# Editing a minibinder against a SnoaL-like protein

Our target is a SnoaL-like domain-containing protein from Actinomycetes.

Target sequence: MTTTTRTDLEIVSGLYEAFGVRDLDTIRAAIAPDFTMTQTDRLPWGGTHRGPDGFFGFLGTLLSHLEPTLEIEALYDAGDHIVEVGHTTGTVLAHGNTFRLREIHTWTLRDGLVTSYHVYVDTPAMTAALRGETVTAE

Starting binder: QIKFSKRHLKDILEIYIYQILDLLKRIEEDEDDDEDEDDSEDADEEIREALEDFLQFINILKRLLEKQ

Predicted starting complex, target first:
């Protein structure tokens, strides 16, 4: 059987598709054992999360606070990183207010497996949203 | 296909500003405990890690610009 090796960009794009349909098996299979996910520890779901279990722990905590949708505007291949640019939008569960915030994701891969994932967001605005403010970025 | 747009550069730079503001806030918090050198050492490592993440993000942007 002849298969074409997927590019890093295709792998990350597939991960976002898997997130959208909640295909957790595909997501887990794509994550390296030495994987890390990082976001500022100023947020309840932040800090450093390790391995596939760490990733799902992070996701579980995030989803306990938010009902989010990722609006992907672009995926860029920076060579050593894949960069996602867009907005995270949704509802804060505790207060019912809405948010739309700019966000950047960065990914690294090795041998077709994701080794790191960093999330960047307007943290002051996200913190305000968590307190119940409606926040909107252009 | 889509080149690195000026709008996305602006979005990235705005996020960058908030990372700097968070770093400044961490430095400010550390100054409140200046007389406790043990806490100062842990705070220094937190600041170093935030600086390294900051510099890595700059390098990513640089590489994106080089691919134009």
């Amino acid at each position: 059987m002849t298969t074409t090796t997927r590019t890093d960009l295709e792998i990350v794009s597939g991960l976002y598709e898997a997130f959208g349909v909640r295909d957790l098996d595909t997501i887990r299979a794509a994550i390296a054992p030495d994987f890390t996910m990082t976001q500022t520890d100023r947020l309840p779901w932040g800090g450093t999360h390790r391995g596939p279990d760490g990733f799902f722990g992070f996701l579980g905590t995030l989803l306990s606070h938010l009902e989010p949708t990722l609006e992907i505007e672009a995926l860029y291949d920076a060579g050593d990183h894949i960069v996602e640019v867009g907005h995270t939008t949704g509802t804060v569960l505790a207060h019912g207010n809405t948010f739309r915030l700019r966000e950047i994701h960065t990914w690294t891969l090795r041998d077709g497996l994701v080794t790191s994932y960093h999330v960047y967001v307007d943290t002051p605005a996200m913190t305000a949203a968590l307190r119940g403010e409606t926040v909107t970025a252009e | 296909q889509i080149k690195f747009s000026k709008r996305h550069l602006k979005d990235i730079l705005e996020i960058y500003i908030y990372q700097i503001l968070d770093l400044l806030k961490r430095i400010e918090e550390d100054e409140d405990d200046d007389e406790d050198e043990d806490d100062s050492e842990d705070a220094d490592e937190e600041i170093r890690e935030a600086l390294e993440d900051f510099l890595q993000f700059i390098n990513i942007l640089k590489r994106l610009l080089e691919k134009q």

All the structures and binding effects we discuss are predicted by computation; none is measured.

## Round 1

We begin with F4M/F57R/K67E, and predicted affinity is about unchanged, so the starting design remains the current lead. The binder's Met4 rests on target Tyr76, as phenylalanine did. Its Arg57 gives up target Ile104 but keeps Tyr120 and adds a hydrogen bond there, while position 67 stays peripheral. Neither phenylalanine seems indispensable.

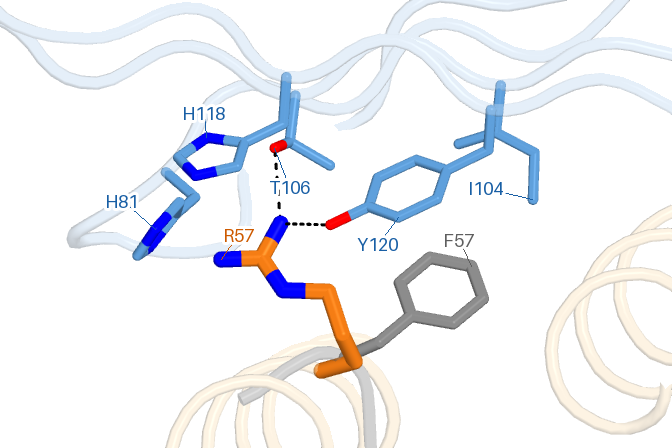
F57R near target Ile104 and Tyr120, with the old side chain gray, the new one orange and target residues blue. Only one of the repeated predictions is pictured each time, with dashes for its possible hydrogen bonds; the description keeps to bonds found in a majority of the models.

## Round 2

S5W/I12D/I60Y is predicted to weaken binding. The variant cannot be placed reliably, so we reason from the current lead, whose Ile12 lies against target Val85 and Ile104. Burying aspartate there is probably costly, though the bulky rings at binder positions 5 and 60 may contribute.

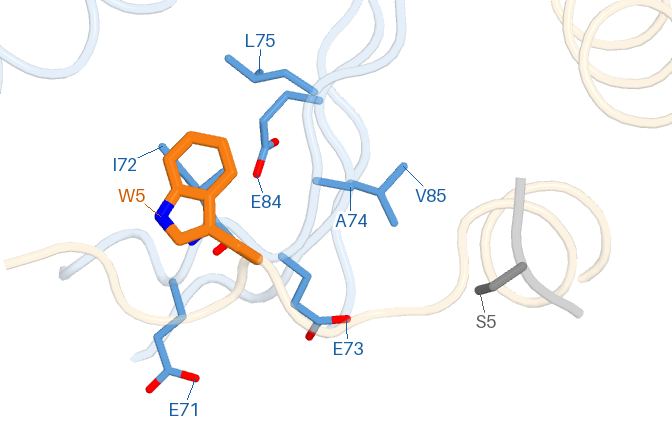
S5W, overlaid on the earlier pose, near target Glu73, Ala74 and Leu75.

## Round 3

With D22L/I60L/K67R, predicted affinity is lower, and the binding geometry is uncertain. Leucine cannot reproduce the salt bridge from binder Asp22 to target Arg42, which may explain the loss. But I60L also reshapes a side chain that meets target His81 and Thr106.

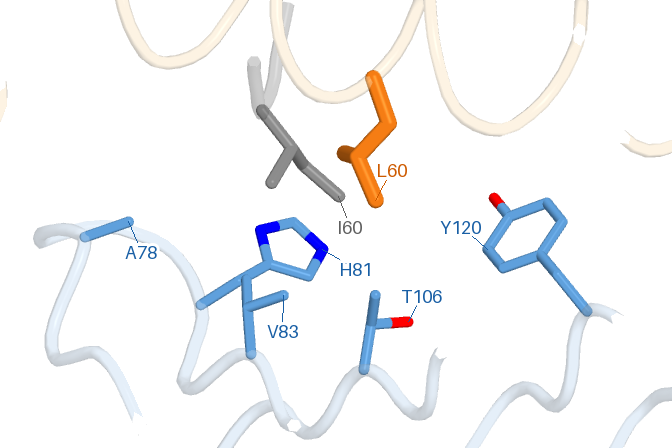
I60L among target His81, Val83 and Thr106.

## Round 4

Next, I15V/K25R/L64T is predicted to destabilize the complex, with no dependable structure. In the current lead, Ile15 nestles among target residues including Ile104 and Tyr120, and Leu64 covers target Tyr76, Ala78 and Val83. Smaller replacements plausibly leave both patches underfilled.

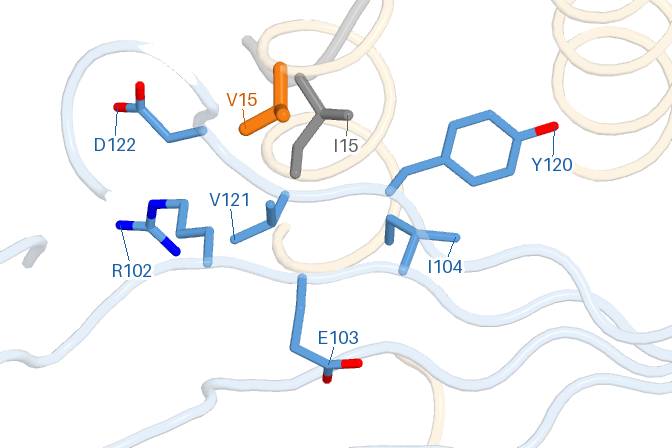
I15V, superimposed on the earlier pose, with target Arg102, Ile104 and Tyr120.

## Round 5

F57L/I60E/R63A is inferior by the score, and its placement is unresolved. Alanine removes the charge that pairs binder Arg63 with target Asp80, while glutamate brings a charge to the packing site at target His81 and Thr106. Either could hurt, and we cannot judge F57L separately.

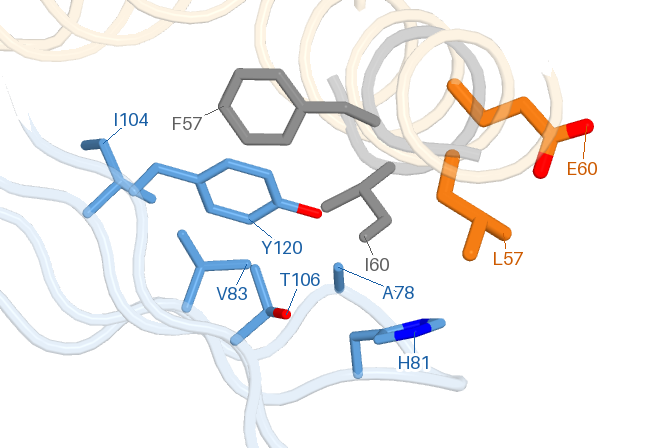
F57L and I60E, laid onto the earlier pose, near target His81, Thr106 and Tyr120.

## Round 6

E29D/E46A/Q56L is predicted to be harmful. Lacking a trustworthy structure, we can only infer why. The shorter binder Asp29 may struggle to reach target Arg42, and leucine cannot supply the side-chain hydrogen bond that binder Gln56 makes with target His81.

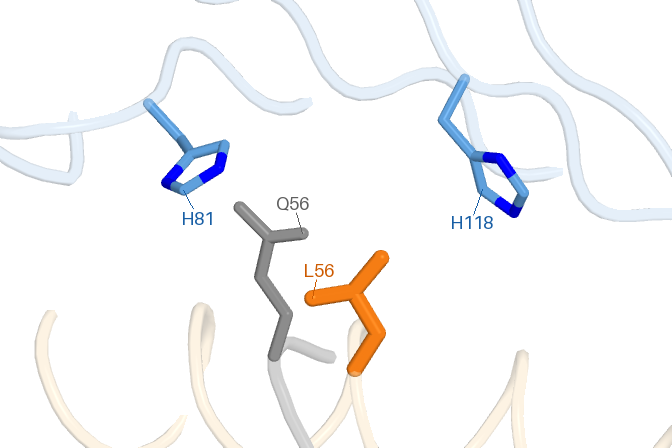
Q56L beside target His81 and His118.

## Round 7

F4I/F54V/F57L is predicted to strengthen binding greatly and becomes the current lead. Binder Ile4 keeps target Tyr76, binder Val54 makes no lasting contact, and binder Leu57 retains target Tyr120 but leaves Ile104.

Now consider the neighbours. Binder Asp53 gains a backbone hydrogen bond with target Tyr120, and binder Gln56 switches its hydrogen bonding from target His81 to Thr106 and Tyr120. Perhaps smaller side chains let the second helix settle better, but the credit belongs to the combination.

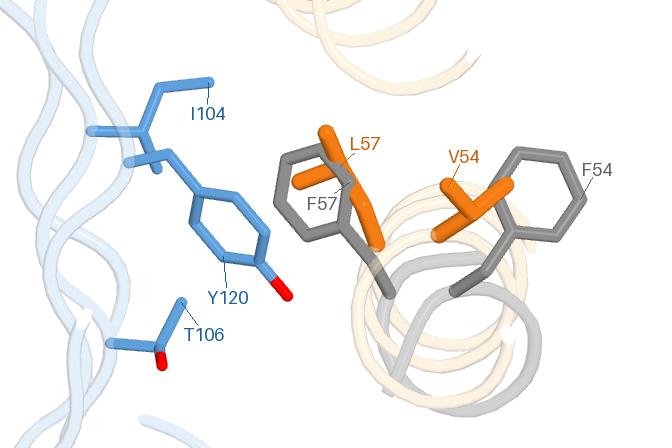
F57L and F54V with target Ile104, Thr106 and Tyr120.

## Round 8

K25E/R26N is predicted to be harmless but brings no gain, so we leave it behind. Binder Arg26 bonds with target Thr40 and Asp41 while sitting near the like-charged Arg42. Asparagine trades all this for a hydrogen bond to Arg42. Lost attraction and relieved repulsion may roughly cancel.

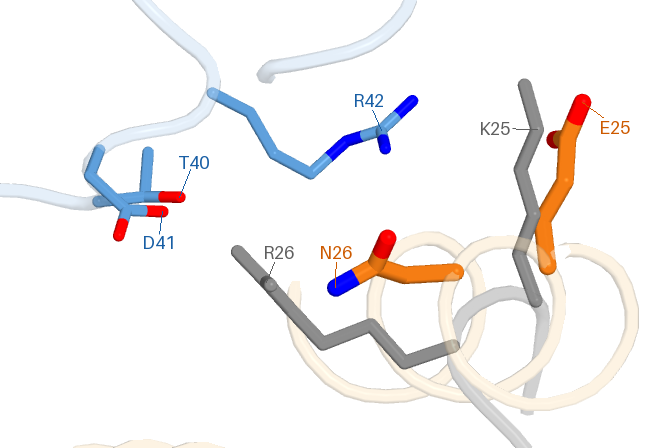
R26N and K25E by target Thr40, Asp41 and Arg42.

## Round 9

Y18I/E46R/D53T leaves predicted affinity about level, and the current lead stands. Binder Ile18 still touches target Asp122, without tyrosine's hydrogen bond, and binder Thr53 leans on target Tyr120 in place of the backbone bond. Removing the repulsion between binder Glu46 and target Asp41 may compensate.

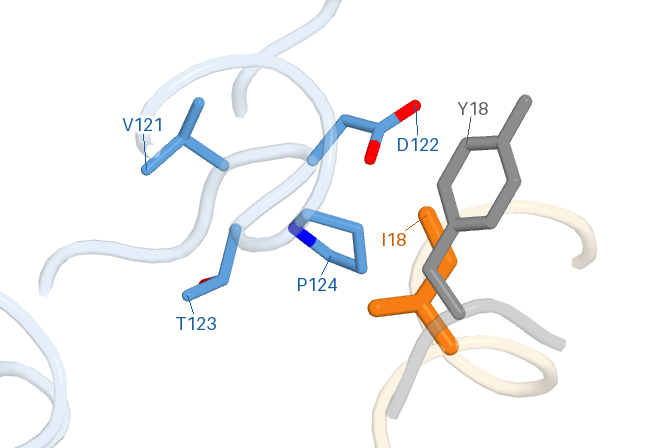
Y18I alongside target Asp122 and Pro124.

## Round 10

For E29S/D53N/L64Y, predicted affinity is much lower, and no convincing arrangement emerges. Serine cannot maintain binder Glu29's salt bridge to target Arg42. Tyrosine may also be too large for the spot that binder Leu64 occupies against target Tyr76 and Ala78.

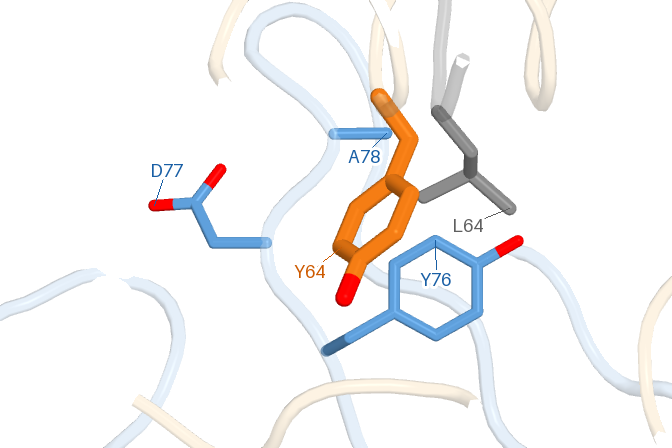
L64Y near target Tyr76, Asp77 and Ala78.

## Round 11

R26D/E29W is predicted to destabilize the complex severely. Binder Asp26 gains a salt bridge to target Arg42, but the old links to target Thr40 and Asp41 disappear. Binder Trp29 loses glutamate's bridge to Arg42, and binder Gln56 loses its hydrogen bonds. Apparently the new charge pair cannot repay those losses.

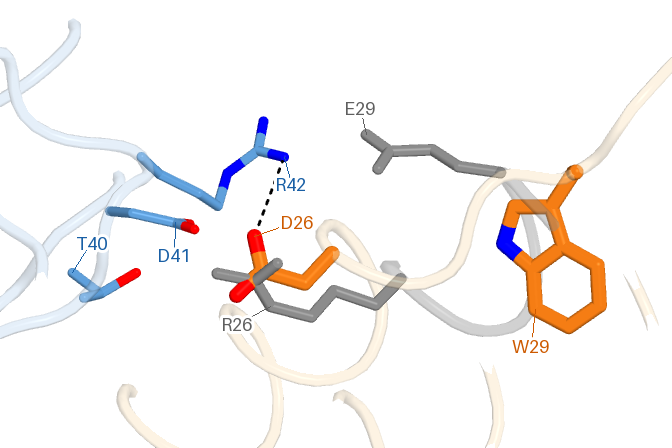
R26D and E29W with target Thr40, Asp41 and Arg42.

## Round 12

D22E/R26K/I60L is far inferior by the score, with no reliable geometry to explain it. Notice that every edit preserves its chemical class. Reach and shape may therefore matter, either around target Arg42 or where binder Ile60 meets target His81 and Thr106.

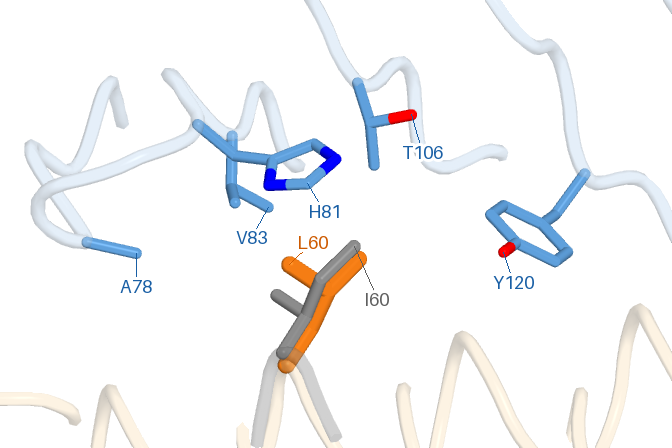
I60L with target Ala78, His81, Val83 and Thr106.

## Round 13

D22Y/E29Q/E46D/L64H is predicted to weaken binding sharply. Its pose is uncertain, but it removes the binder's acidic partners for target Arg42 and puts a more polar side chain where leucine meets target Tyr76 and Ala78. Both are plausible costs.

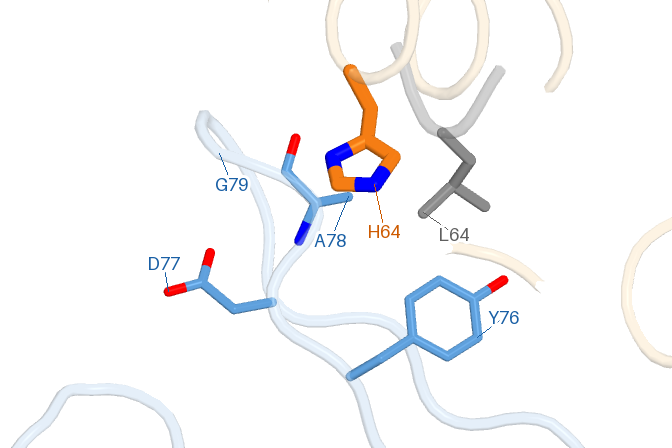
L64H beside target Tyr76, Ala78 and Gly79.

## Round 14

With Q56E/I60L, predicted affinity is lower. Binder Leu60 adds contact with target Val83, and binder Glu56 hydrogen-bonds to target His81 instead of Thr106, keeping Tyr120. Meanwhile, binder Asp53 loses its backbone bond with Tyr120. The extra packing may come at the expense of the helix's overall fit.

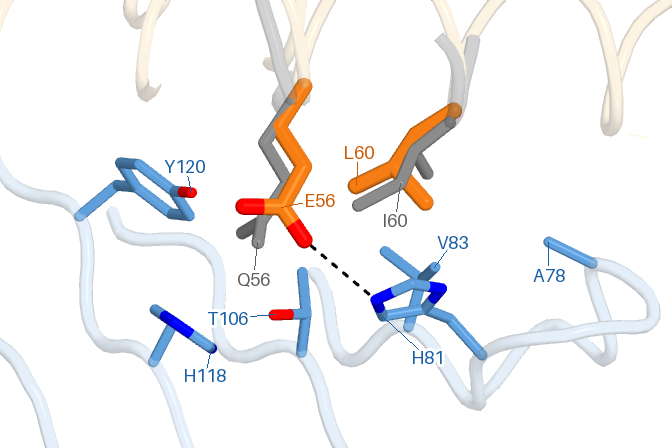
I60L and Q56E among target His81, Val83, Thr106 and Tyr120.

## Round 15

I4S/D11Q/I15E/I60Q is predicted to be very harmful and yields no credible placement. Three isoleucines that face the target become polar or charged, and binder Asp11 loses the charge that pairs with target Arg102. Stripping so much hydrophobic surface is a likely cause.

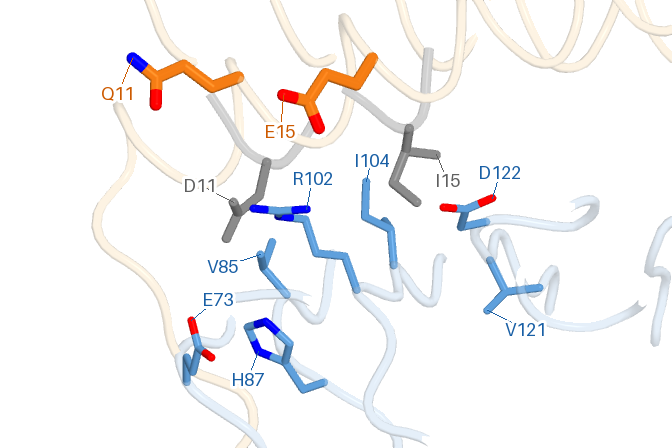
I15E and D11Q, overlaid on the earlier pose, near target Glu73, Arg102 and Ile104.

## Round 16

Q56R/L57F/I60Y gives a much lower predicted affinity. Each edit enlarges a side chain on the binder face that meets target His81, Thr106 and Tyr120. Crowding is a reasonable guess, although the modelled complex is too uncertain to confirm it.

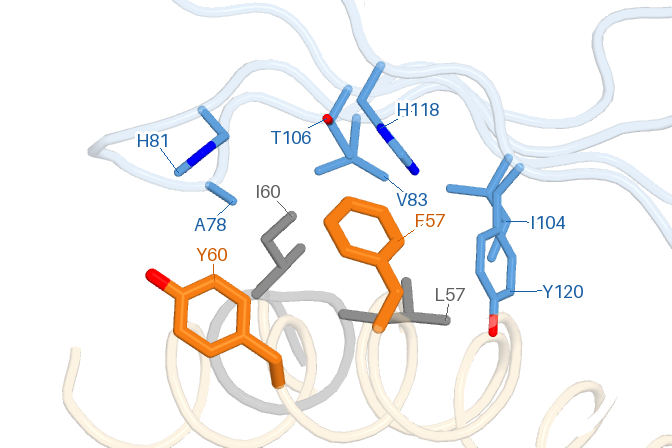
L57F and I60Y near target His81, Ile104, Thr106 and Tyr120.

## Round 17

Q19S/A50Q is predicted to stabilize the complex, and we carry both edits forward. Binder Ser19 gives up glutamine's contact with target Tyr120, while binder Gln50 only grazes target Thr40 and Arg42. That hardly explains a gain. A shift in seating might: binder Asp22 now reaches target Pro124, binder Asp53 touches target His118, and binder Leu57 gains a backbone hydrogen bond with target Tyr120.

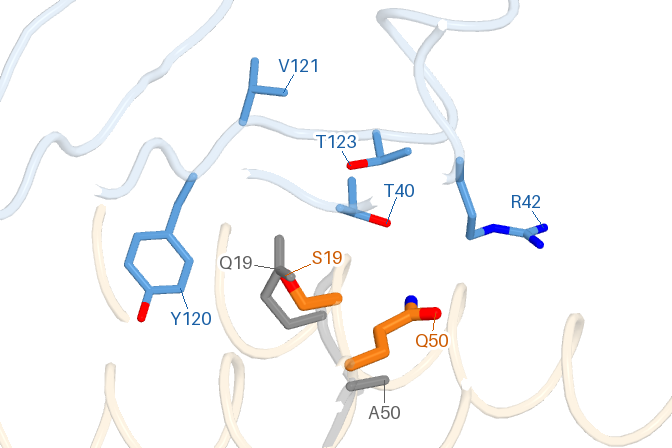
Q19S and A50Q with target Thr40, Arg42 and Tyr120.

## Round 18

Y18I/D53T/N59A/L64I is superior by the score and becomes the current lead. Binder Ile18 adds target Pro124 to its Asp122 contact, and binder Ile64 adds target Val83 to Tyr76 and Ala78. The binder's Thr53 preserves aspartate's contacts, its Ala59 stays off the interface, and its Leu57 now reaches target Ile104 while losing the backbone bond.

Broader hydrophobic packing may account for the gain. Recall, though, that Y18I and D53T belong to a neutral combination in round 9, so context or the other edits may be decisive.

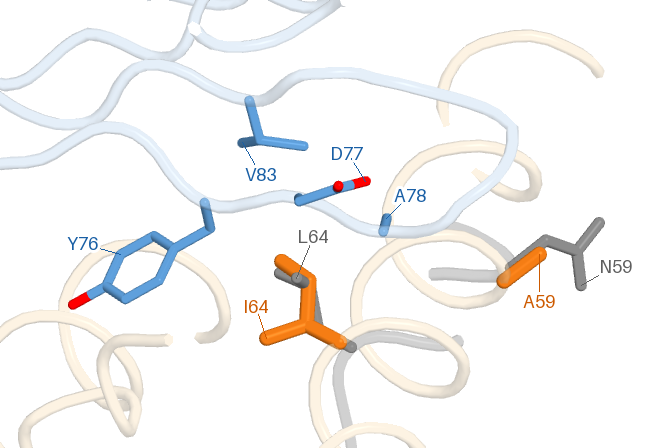
L64I and N59A with target Tyr76, Ala78 and Val83.

## Round 19

R7V/E29Q/R63Q is predicted to weaken binding greatly, so the current lead stays. The variant has no well-defined pose. Removing binder Arg7 should ease repulsion from target Arg100, but the glutamines cannot form the salt bridges to target Arg42 and Asp80, which probably matters more.

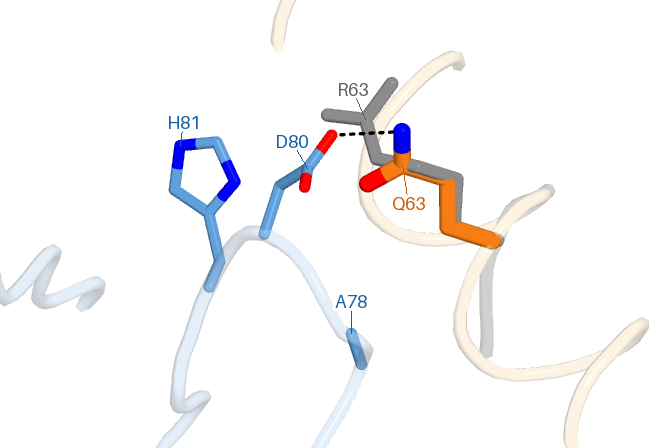
R63Q beside target Ala78, Asp80 and His81.

## What this target wants

The best design combines rounds 7, 17 and 18 as F4I/Y18I/Q19S/A50Q/D53T/F54V/F57L/N59A/L64I, and its predicted affinity is far higher than at the start.

Final binder: QIKISKRHLKDILEIYIISILDLLKRIEEDEDDDEDEDDSEDADEEIREQLETVLQLIAILKRILEKQ

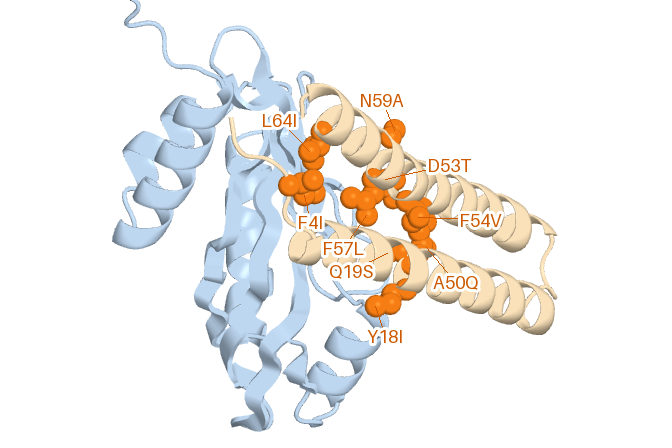
The final complex, with the target pale blue, the binder pale orange and side chains that differ from the start as orange spheres.

The predictions favor medium-sized aliphatic side chains along the target's strands. Binder Ile12, Ile15 and Leu57 gather around target Ile104, with Leu57 also on Tyr120. Binder Ile4 and Ile64 meet target Tyr76, and binder Ile60 meets target His81 and Thr106. The binder's His8, never edited, hydrogen-bonds to target Glu73 and Tyr76, while its Thr53 and Gln56 supply polar contacts to target Tyr120 and His81.

Around that core, they favor complementary charges: binder Asp11 and Glu14 for target Arg102, binder Asp22 and Glu29 for target Arg42, and binder Arg63 for target Asp80.

They disfavor acids at binder positions 12 and 15, and polar or aromatic replacements at 64. Every combination that alters binder Asp22, Glu29, Ile60 or Arg63 also lowers predicted affinity. Because edits always come in groups, these individual preferences remain inferences, but the pattern favors keeping those salt bridges and refining the hydrophobic fit without adding bulky rings.